Student: What is the target, and where does the antibody sit on it?

Tutor: It is annotated as an alanine racemase from Gammaproteobacteria, possibly just one domain. The site is a patch of loops mixing charged and nonpolar side chains. All structures and binding effects here are computed, not measured.

Student: The target sequence is: MAGIATEDSICSGHDGFPPRKAVEGDASFIINGIPAHVDGMAWDFHSKPDNPPHNGVGIGEGSFFINGKPACLIGSPVSCGSVIATGDESFNIAG

The starting antibody Fv is: VH: QVQLKESGPGLVAPSQSLSITCTVSGFSLTDNNVSWIRQPPGKGLEWLGVIWFAGDSEYNSAFLSRLSISKDNSKSQVFLKMNSLQTDDTAIYYCVRDARRRLDVWGAGTTVTVSS VL: DVLMTQTPLSLPVSLGDQASISCRSSQSLQLSEGSYSLEWYLQKPGQSPQLLIYKASNRFSGVPDRFSGSGSGTDFTLKINRVEAEDLGLYYCFQNLYLPPTFGGGTKLEIK

In silico complex, binder last:
């Protein structure tokens, strides 16, 4: 069981790139006032010295769907190499 | 209510440094980003840089050599410093909440005039 | 830098008219599937800018439904269905996908 990711979720960062927030959520599914974050939704860009900035998309787990896309959870990967570190723990989904 | 308020020097001589303090209320700097934007008189808007919730900053490359942005989370303050000012740095300077890639709440701005 | 081209530069209208403002970017603003990192701001005379539209088509909280945004890729439009006096001012499009984020040159909506 893991909490659902939201538009306010924070990622872990990766390889010295700092943490960032999700920048998208599905407005049709709101948890405690915040849209849920689903597969393919974007994260803010991050950078570090001598490396180009980049961003990623959340990679959703297959157990719970919102508008035909799997929800992302705490612990779900971000395509850049980060993992989703925070979310709404009041709404839990079997991974 | 979310607010941002810029406090700056008004008038600055050429070649001197600019320091502006942005005091925020109604939100936490540990959860939100703040961007700096300026508007020269009668001209459009120019993005200067951002400080992310995580504490790191990113700058427009046009200003990279002379601009620094920092914050004090406990005082709810964000700081802009720009060195080597010239007359074309005359502008209104805004601090802006940058949430989810949106500039959703703007300060009223502080006018900085660079003149001898 | 991503160039943001707005047209027209000045848009004179009568109250109650429909107004349409175009923004074209030099690169695609696609953020994710079906989503575009394009925003519209209004700066009323003597005021700081205010957010109207985010992600090309989403109205920000408190923005009247006479404002609508559309477009994709590199071509975007802001429409005002029935212009009111409070809508007059400078309109800016903005991309926040590529560093540095960039604004369009602005469109002045004014009474003819």

Tutor: Numbering runs sequentially along each chain. Antibody residues are marked heavy or light; all others are the target's.

Student: Heavy Trp52 lies against Arg20 and Phe45, and light Ser35 hydrogen-bonds to Glu24. Would heavy W52Y/light S35N make a poorer binder?

Tutor: No, it is predicted to be about as good. Heavy Tyr52 keeps only Arg20, and light Asn35 just grazes Glu24, so the lost contacts seem dispensable here.

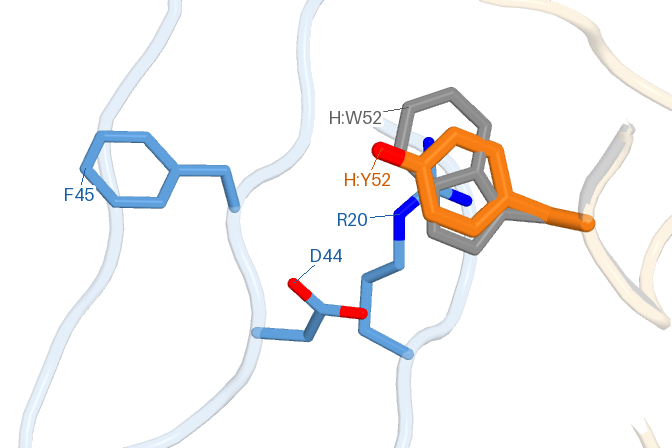
Heavy W52Y near Arg20, Asp44 and Phe45, with the old side chain gray, the new orange and target residues blue. In every panel, a dashed line is a polar contact in that particular model; the discussion ignores those that don't recur across predictions.

Student: At those same positions, how does heavy W52Q/light S35Y alter the interaction?

Tutor: The predicted interaction is essentially unaltered. Heavy Gln52 rests on Arg20 and light Tyr35 on Glu24. Heavy Glu58 gains a salt bridge to Arg20 while light Lys55 loses one to Glu24, perhaps balancing out.

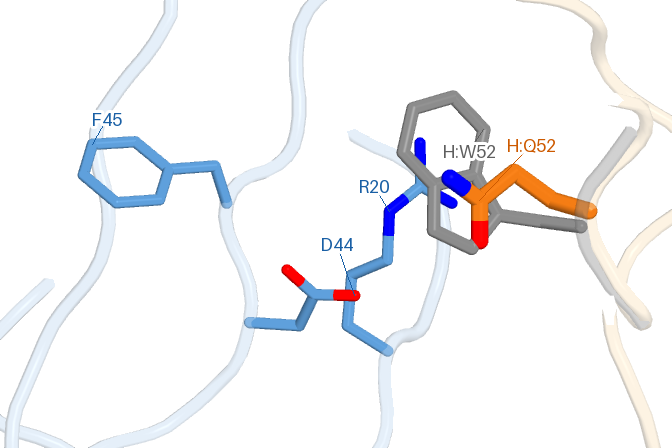
Heavy W52Q with Arg20, Asp44 and Phe45.

Student: In the starting design, light Lys55 forms that bridge to Glu24. Is light K55R an upgrade or a downgrade?

Tutor: A sideways move, as modelled. The arginine leans on Glu24 and hydrogen-bonds to the Val23 backbone, apparently a fair trade. The starting design remains the running best.

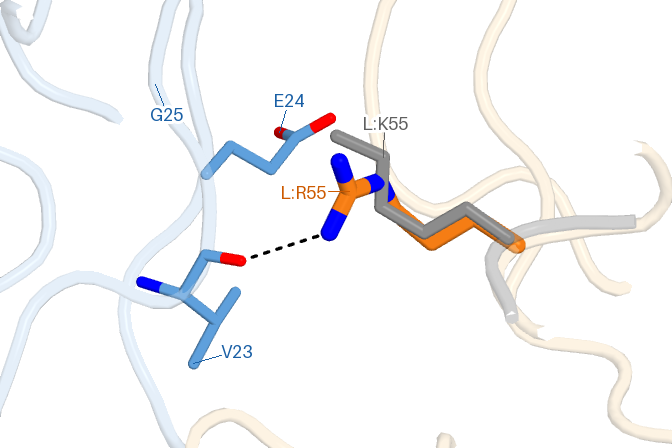
Light K55R with Val23, Glu24 and Gly25.

Student: Light Leu99 only brushes Phe45. Is light L99P a weaker or stronger partner?

Tutor: Stronger, by prediction, and it becomes the running best. The proline nestles against Phe45 and Pro53, and light Tyr98 also reaches Phe45. Covering these nonpolar rings probably outweighs light Lys55 losing its salt bridge.

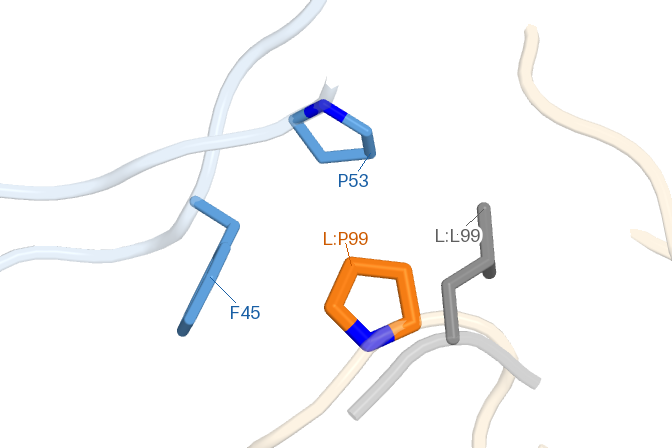
Light L99P with Phe45 and Pro53.

Student: Heavy Glu58 now pairs with Arg20 and hydrogen-bonds to Ser47, while light Leu97 touches Phe45. Is heavy E58Y/light L97V likely to reinforce the interaction?

Tutor: Yes, the model favors it, and both changes carry forward. Heavy Tyr58 spreads over Phe45, Ser47 and Pro53, and heavy Trp52 gains a hydrogen bond to Asp44. Light Val97 makes no lasting contact. An aromatic ring plausibly suits this patch, though the changes' effects are not separated.

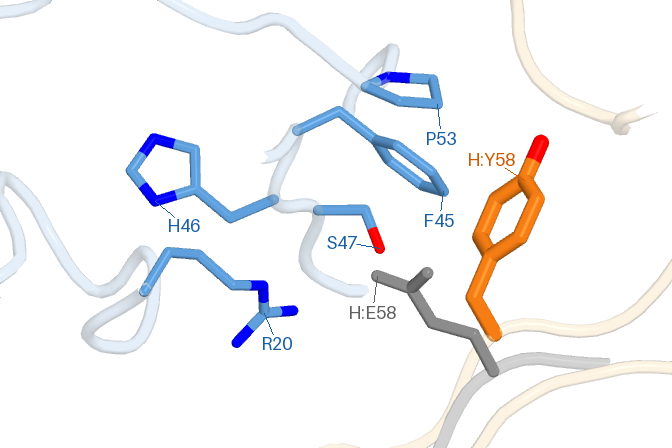
Heavy E58Y with Arg20, Phe45, Ser47 and Pro53.

Student: Heavy Tyr58 and light Pro99 both touch Phe45 and Pro53. What does heavy Y58D/light P99L do to binding?

Tutor: It weakens predicted binding and is dropped. Light Leu99 keeps both contacts. Heavy Asp58 pairs with Arg20 and bonds to Ser47, but these polar links may not repay the lost ring.

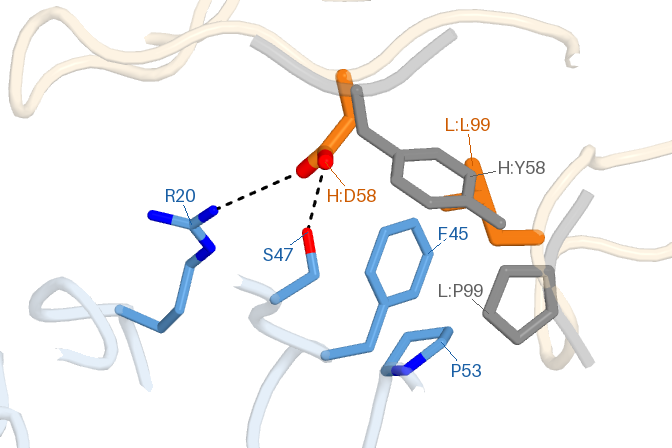
Heavy Y58D/light P99L with Arg20, Phe45, Ser47 and Pro53.

Student: Heavy Asp31 has a backbone hydrogen bond to Lys21, heavy Ala54 skims Pro18 through Arg20, and light Pro99 is as before. Would heavy D31W/heavy A54V/light P99Y make a poorer binder?

Tutor: No, a better one in the model, and the new running best. Heavy Trp31 keeps the backbone bond and adds packing against Asp8, Ile10 and Lys21. Heavy Val54 stays peripheral, light Tyr99 covers Phe45 and Pro53, and heavy Asn33 now bonds to Asp44. The tryptophan's broad face may help, but no single change can claim the gain.

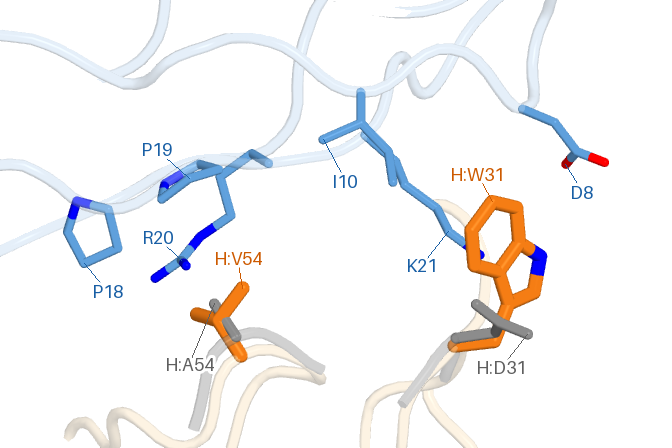
Heavy D31W/A54V with Asp8, Ile10, Pro18, Arg20 and Lys21.

Student: Light Leu31 sits against Glu24 and Ala42. How does light L31E alter the interaction?

Tutor: The predicted interaction is greatly diminished, with no reliable placement of the antibody. A carboxylate beside Glu24 would probably be repelled, and it sacrifices nonpolar packing.

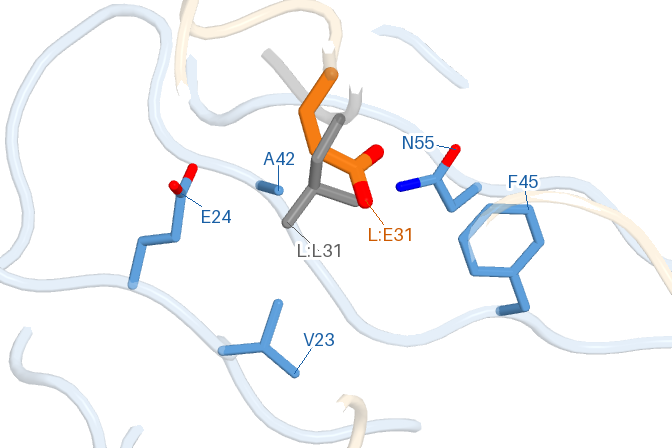
Light L31E overlaid on the earlier pose, with Val23, Glu24 and Ala42.

Student: Light Val97 hardly reaches Phe45. Is light V97R an upgrade or a downgrade?

Tutor: Neither, computationally, so valine stays. The arginine does lie against Phe45, but the added contact brings no evident benefit.

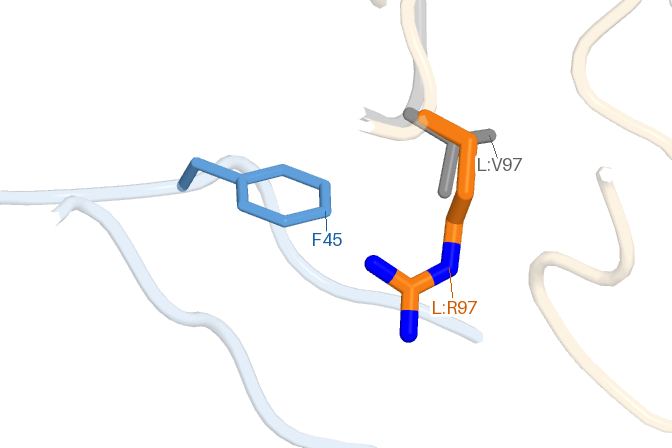
Light V97R with Phe45.

Student: Heavy Phe53 contacts Ile10, Arg20 and Lys21, light Glu33 pairs with Lys69, and light Tyr99 covers Phe45 and Pro53. Is heavy F53A/light E33F/light Y99F a weaker or stronger partner?

Tutor: Much weaker, the prediction suggests, and it yields no trustworthy pose. Removing a well-packed ring or a salt bridge could each be costly, but the blame cannot be divided.

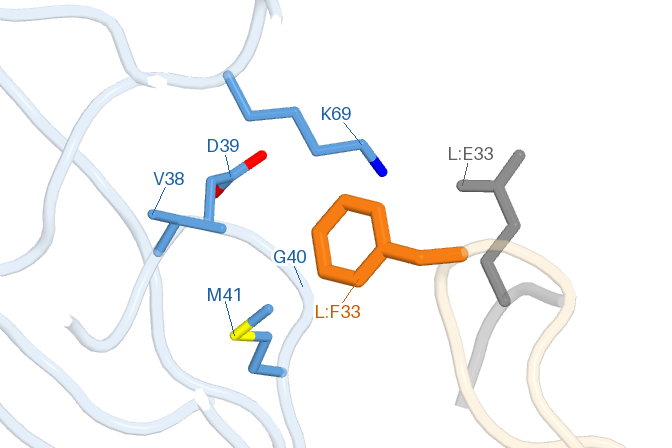
Light E33F overlaid on the earlier pose, with Asp39, Gly40 and Lys69.

Student: Heavy Trp31 covers Asp8, Ile10 and Lys21, heavy Trp52 meets Arg20 and Asp44, and light Lys55 again pairs with Glu24. Is heavy W31K/heavy W52Q/light K55R likely to reinforce the interaction?

Tutor: No, it is expected to undermine it badly. Heavy Lys31 retains only the backbone bond. Heavy Gln52 bonds to Asp44 and the Phe45 backbone, and light Arg55 to the Val23 backbone. Those two were tolerated earlier, in another background, so suspicion falls on losing heavy Trp31.

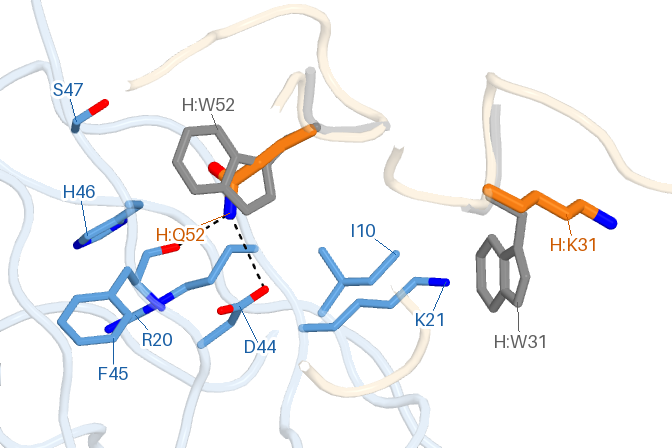
Heavy W31K/W52Q with Ile10, Arg20, Lys21, Asp44 and Phe45.

Student: Heavy Arg100 bridges Glu7 and Asp8, bonds to the Glu7 backbone and touches Val23. What does heavy R100I do to binding?

Tutor: It sharply weakens computed binding. Isoleucine fits against Lys21, Val23 and Asp44 but cannot pair with the acids, and heavy Arg101 loses its bridge to Asp44 too. This spot seems to need positive charge.

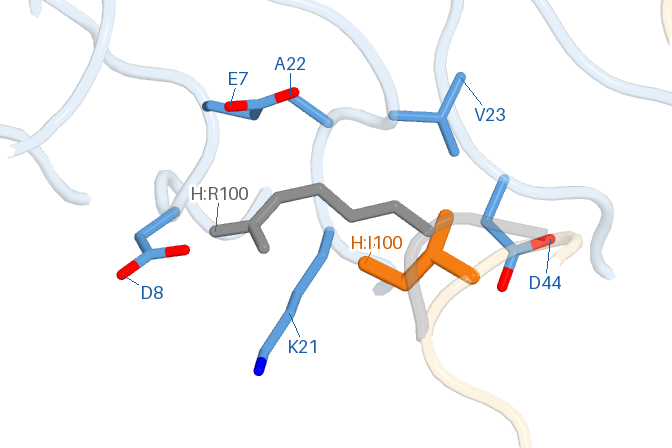
Heavy R100I with Glu7, Asp8, Lys21, Val23 and Asp44.

Student: Heavy Asp56 touches Pro18 and pairs with Arg20, while heavy Tyr58 rests on Ser47 and Pro53. Would heavy D56R/Y58W make a poorer binder?

Tutor: Yes, far poorer by prediction, with no dependable pose. Putting arginine beside Arg20 probably turns attraction into repulsion, although the bulkier tryptophan could also contribute.

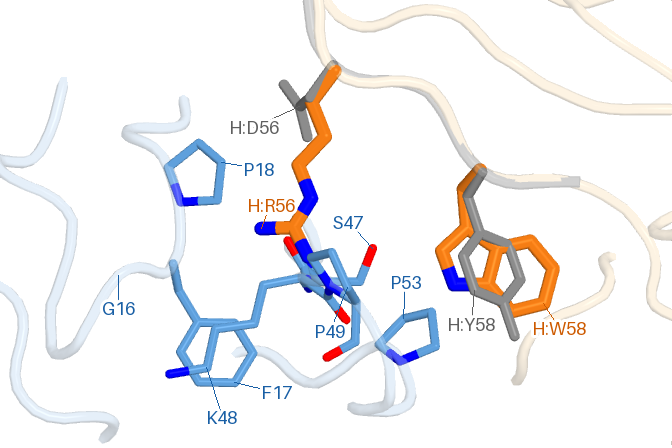
Heavy D56R/Y58W overlaid on the earlier pose, with Pro18, Ser47 and Pro53.

Student: Given that same footing on Ser47 and Pro53, how does heavy Y58D alone alter the interaction?

Tutor: The modelled interaction is strongly diminished. Aspartate again finds Arg20 and Ser47, but Pro53 loses the ring, and heavy Asn33 and heavy Trp52 lose their bonds to Asp44. The tyrosine may support its neighbors as well as packing.

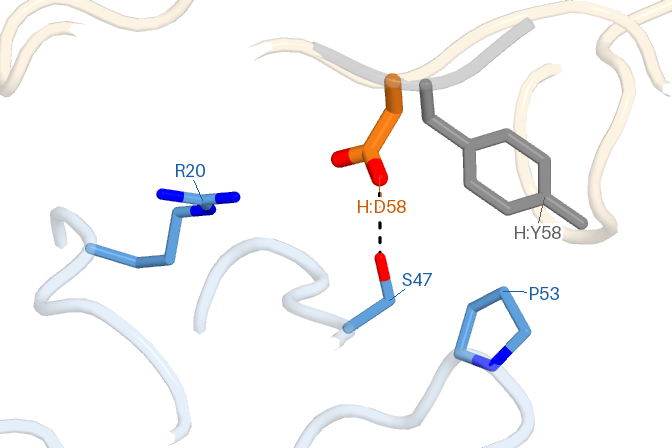
Heavy Y58D with Arg20, Ser47 and Pro53.

Student: Heavy Asp56 pairs with Arg20, and heavy Arg101 pairs with Asp44 while lying along Val23 and Phe45. Is heavy D56E/R101L an upgrade or a downgrade?

Tutor: A large predicted downgrade, with the pose left uncertain. Leucine cannot form the Asp44 bridge, which seems the likelier cause, but the longer acid might also fit badly.

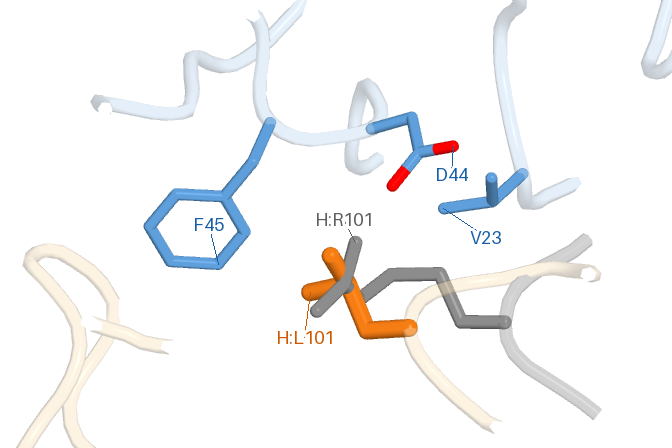
Heavy R101L with Val23, Asp44 and Phe45.

Student: Heavy Y58E swaps the ring on Ser47 and Pro53 for the original glutamate. Is that a weaker or stronger partner?

Tutor: Far weaker, according to the model. The antibody shifts, the glutamate finds no stable contact, and the same hydrogen bonds to Asp44 disappear. Neither acid seems able to replace the ring.

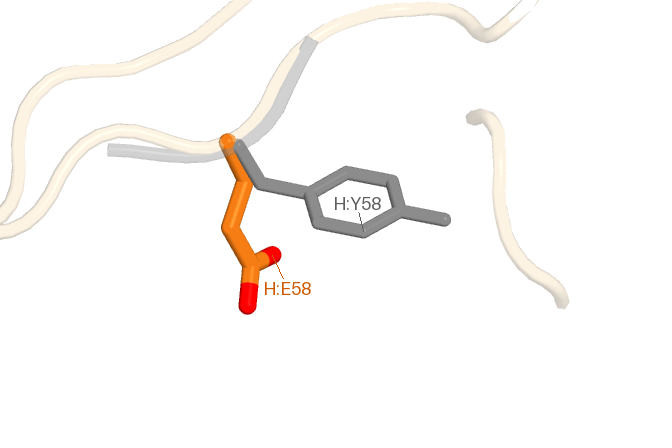
Heavy Y58E with the old binder overlaid on the new pose and no target residue close enough to draw.

Student: Heavy Phe53 lies on Ile10, Arg20 and Lys21, heavy Val54 skims Pro18 through Arg20, and light Leu31 meets Glu24 and Ala42. Is heavy F53D/heavy V54Y/light L31R likely to reinforce the interaction?

Tutor: No, it is predicted to undermine it severely. Heavy Asp53 pairs with Arg20, heavy Tyr54 reaches Pro18, Arg20, His46 and Ser47, and light Arg31 bonds to Asn55. These gains apparently cannot offset the packing lost at heavy 53 and light 31, or heavy Trp52 leaving Arg20 and Asp44.

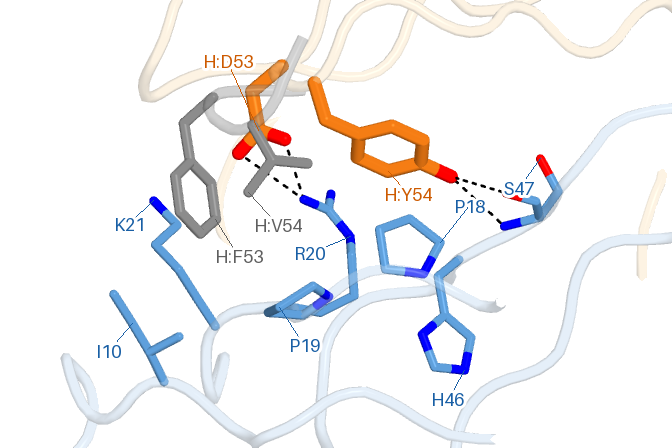
Heavy F53D/V54Y with Ile10, Pro18, Arg20, His46 and Ser47.

Student: Which design is best overall?

Tutor: The mutant carrying heavy D31W/A54V/E58Y and light L97V/L99Y relative to the start. It is predicted to bind far better, with a confidently modelled interface.

Its sequence is: VH: QVQLKESGPGLVAPSQSLSITCTVSGFSLTWNNVSWIRQPPGKGLEWLGVIWFVGDSYYNSAFLSRLSISKDNSKSQVFLKMNSLQTDDTAIYYCVRDARRRLDVWGAGTTVTVSS VL: DVLMTQTPLSLPVSLGDQASISCRSSQSLQLSEGSYSLEWYLQKPGQSPQLLIYKASNRFSGVPDRFSGSGSGTDFTLKINRVEAEDLGLYYCFQNVYYPPTFGGGTKLEIK

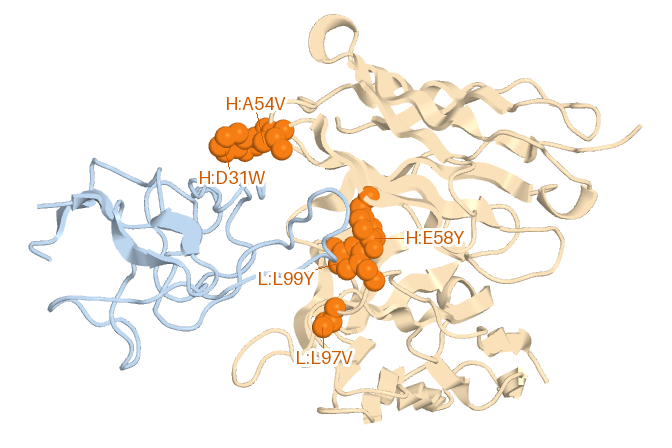
The final complex, with the target pale blue, the binder pale orange and side chains differing from the start as orange spheres.

Student: What does this target want from a binder?

Tutor: The predictions favor matched charges surrounded by rings. Heavy Arg100 should face Glu7 and Asp8, and heavy Tyr58 should cover Ser47 and Pro53. Light 31 favors a nonpolar side chain beside Glu24, and light 99 one that covers Phe45 and Pro53, such as proline or tyrosine.

Mutants with several changes also point, less firmly, to heavy Trp31 and heavy Phe53 over Ile10 and Lys21, and to three salt bridges: heavy Asp56 with Arg20, heavy Arg101 with Asp44, and light Glu33 with Lys69. Heavy 52 and light 35, 55 and 97 look more forgiving. The models argue against acids at heavy 58 or light 31, stripping the charge from heavy 100, and trading a well-seated ring for a salt bridge.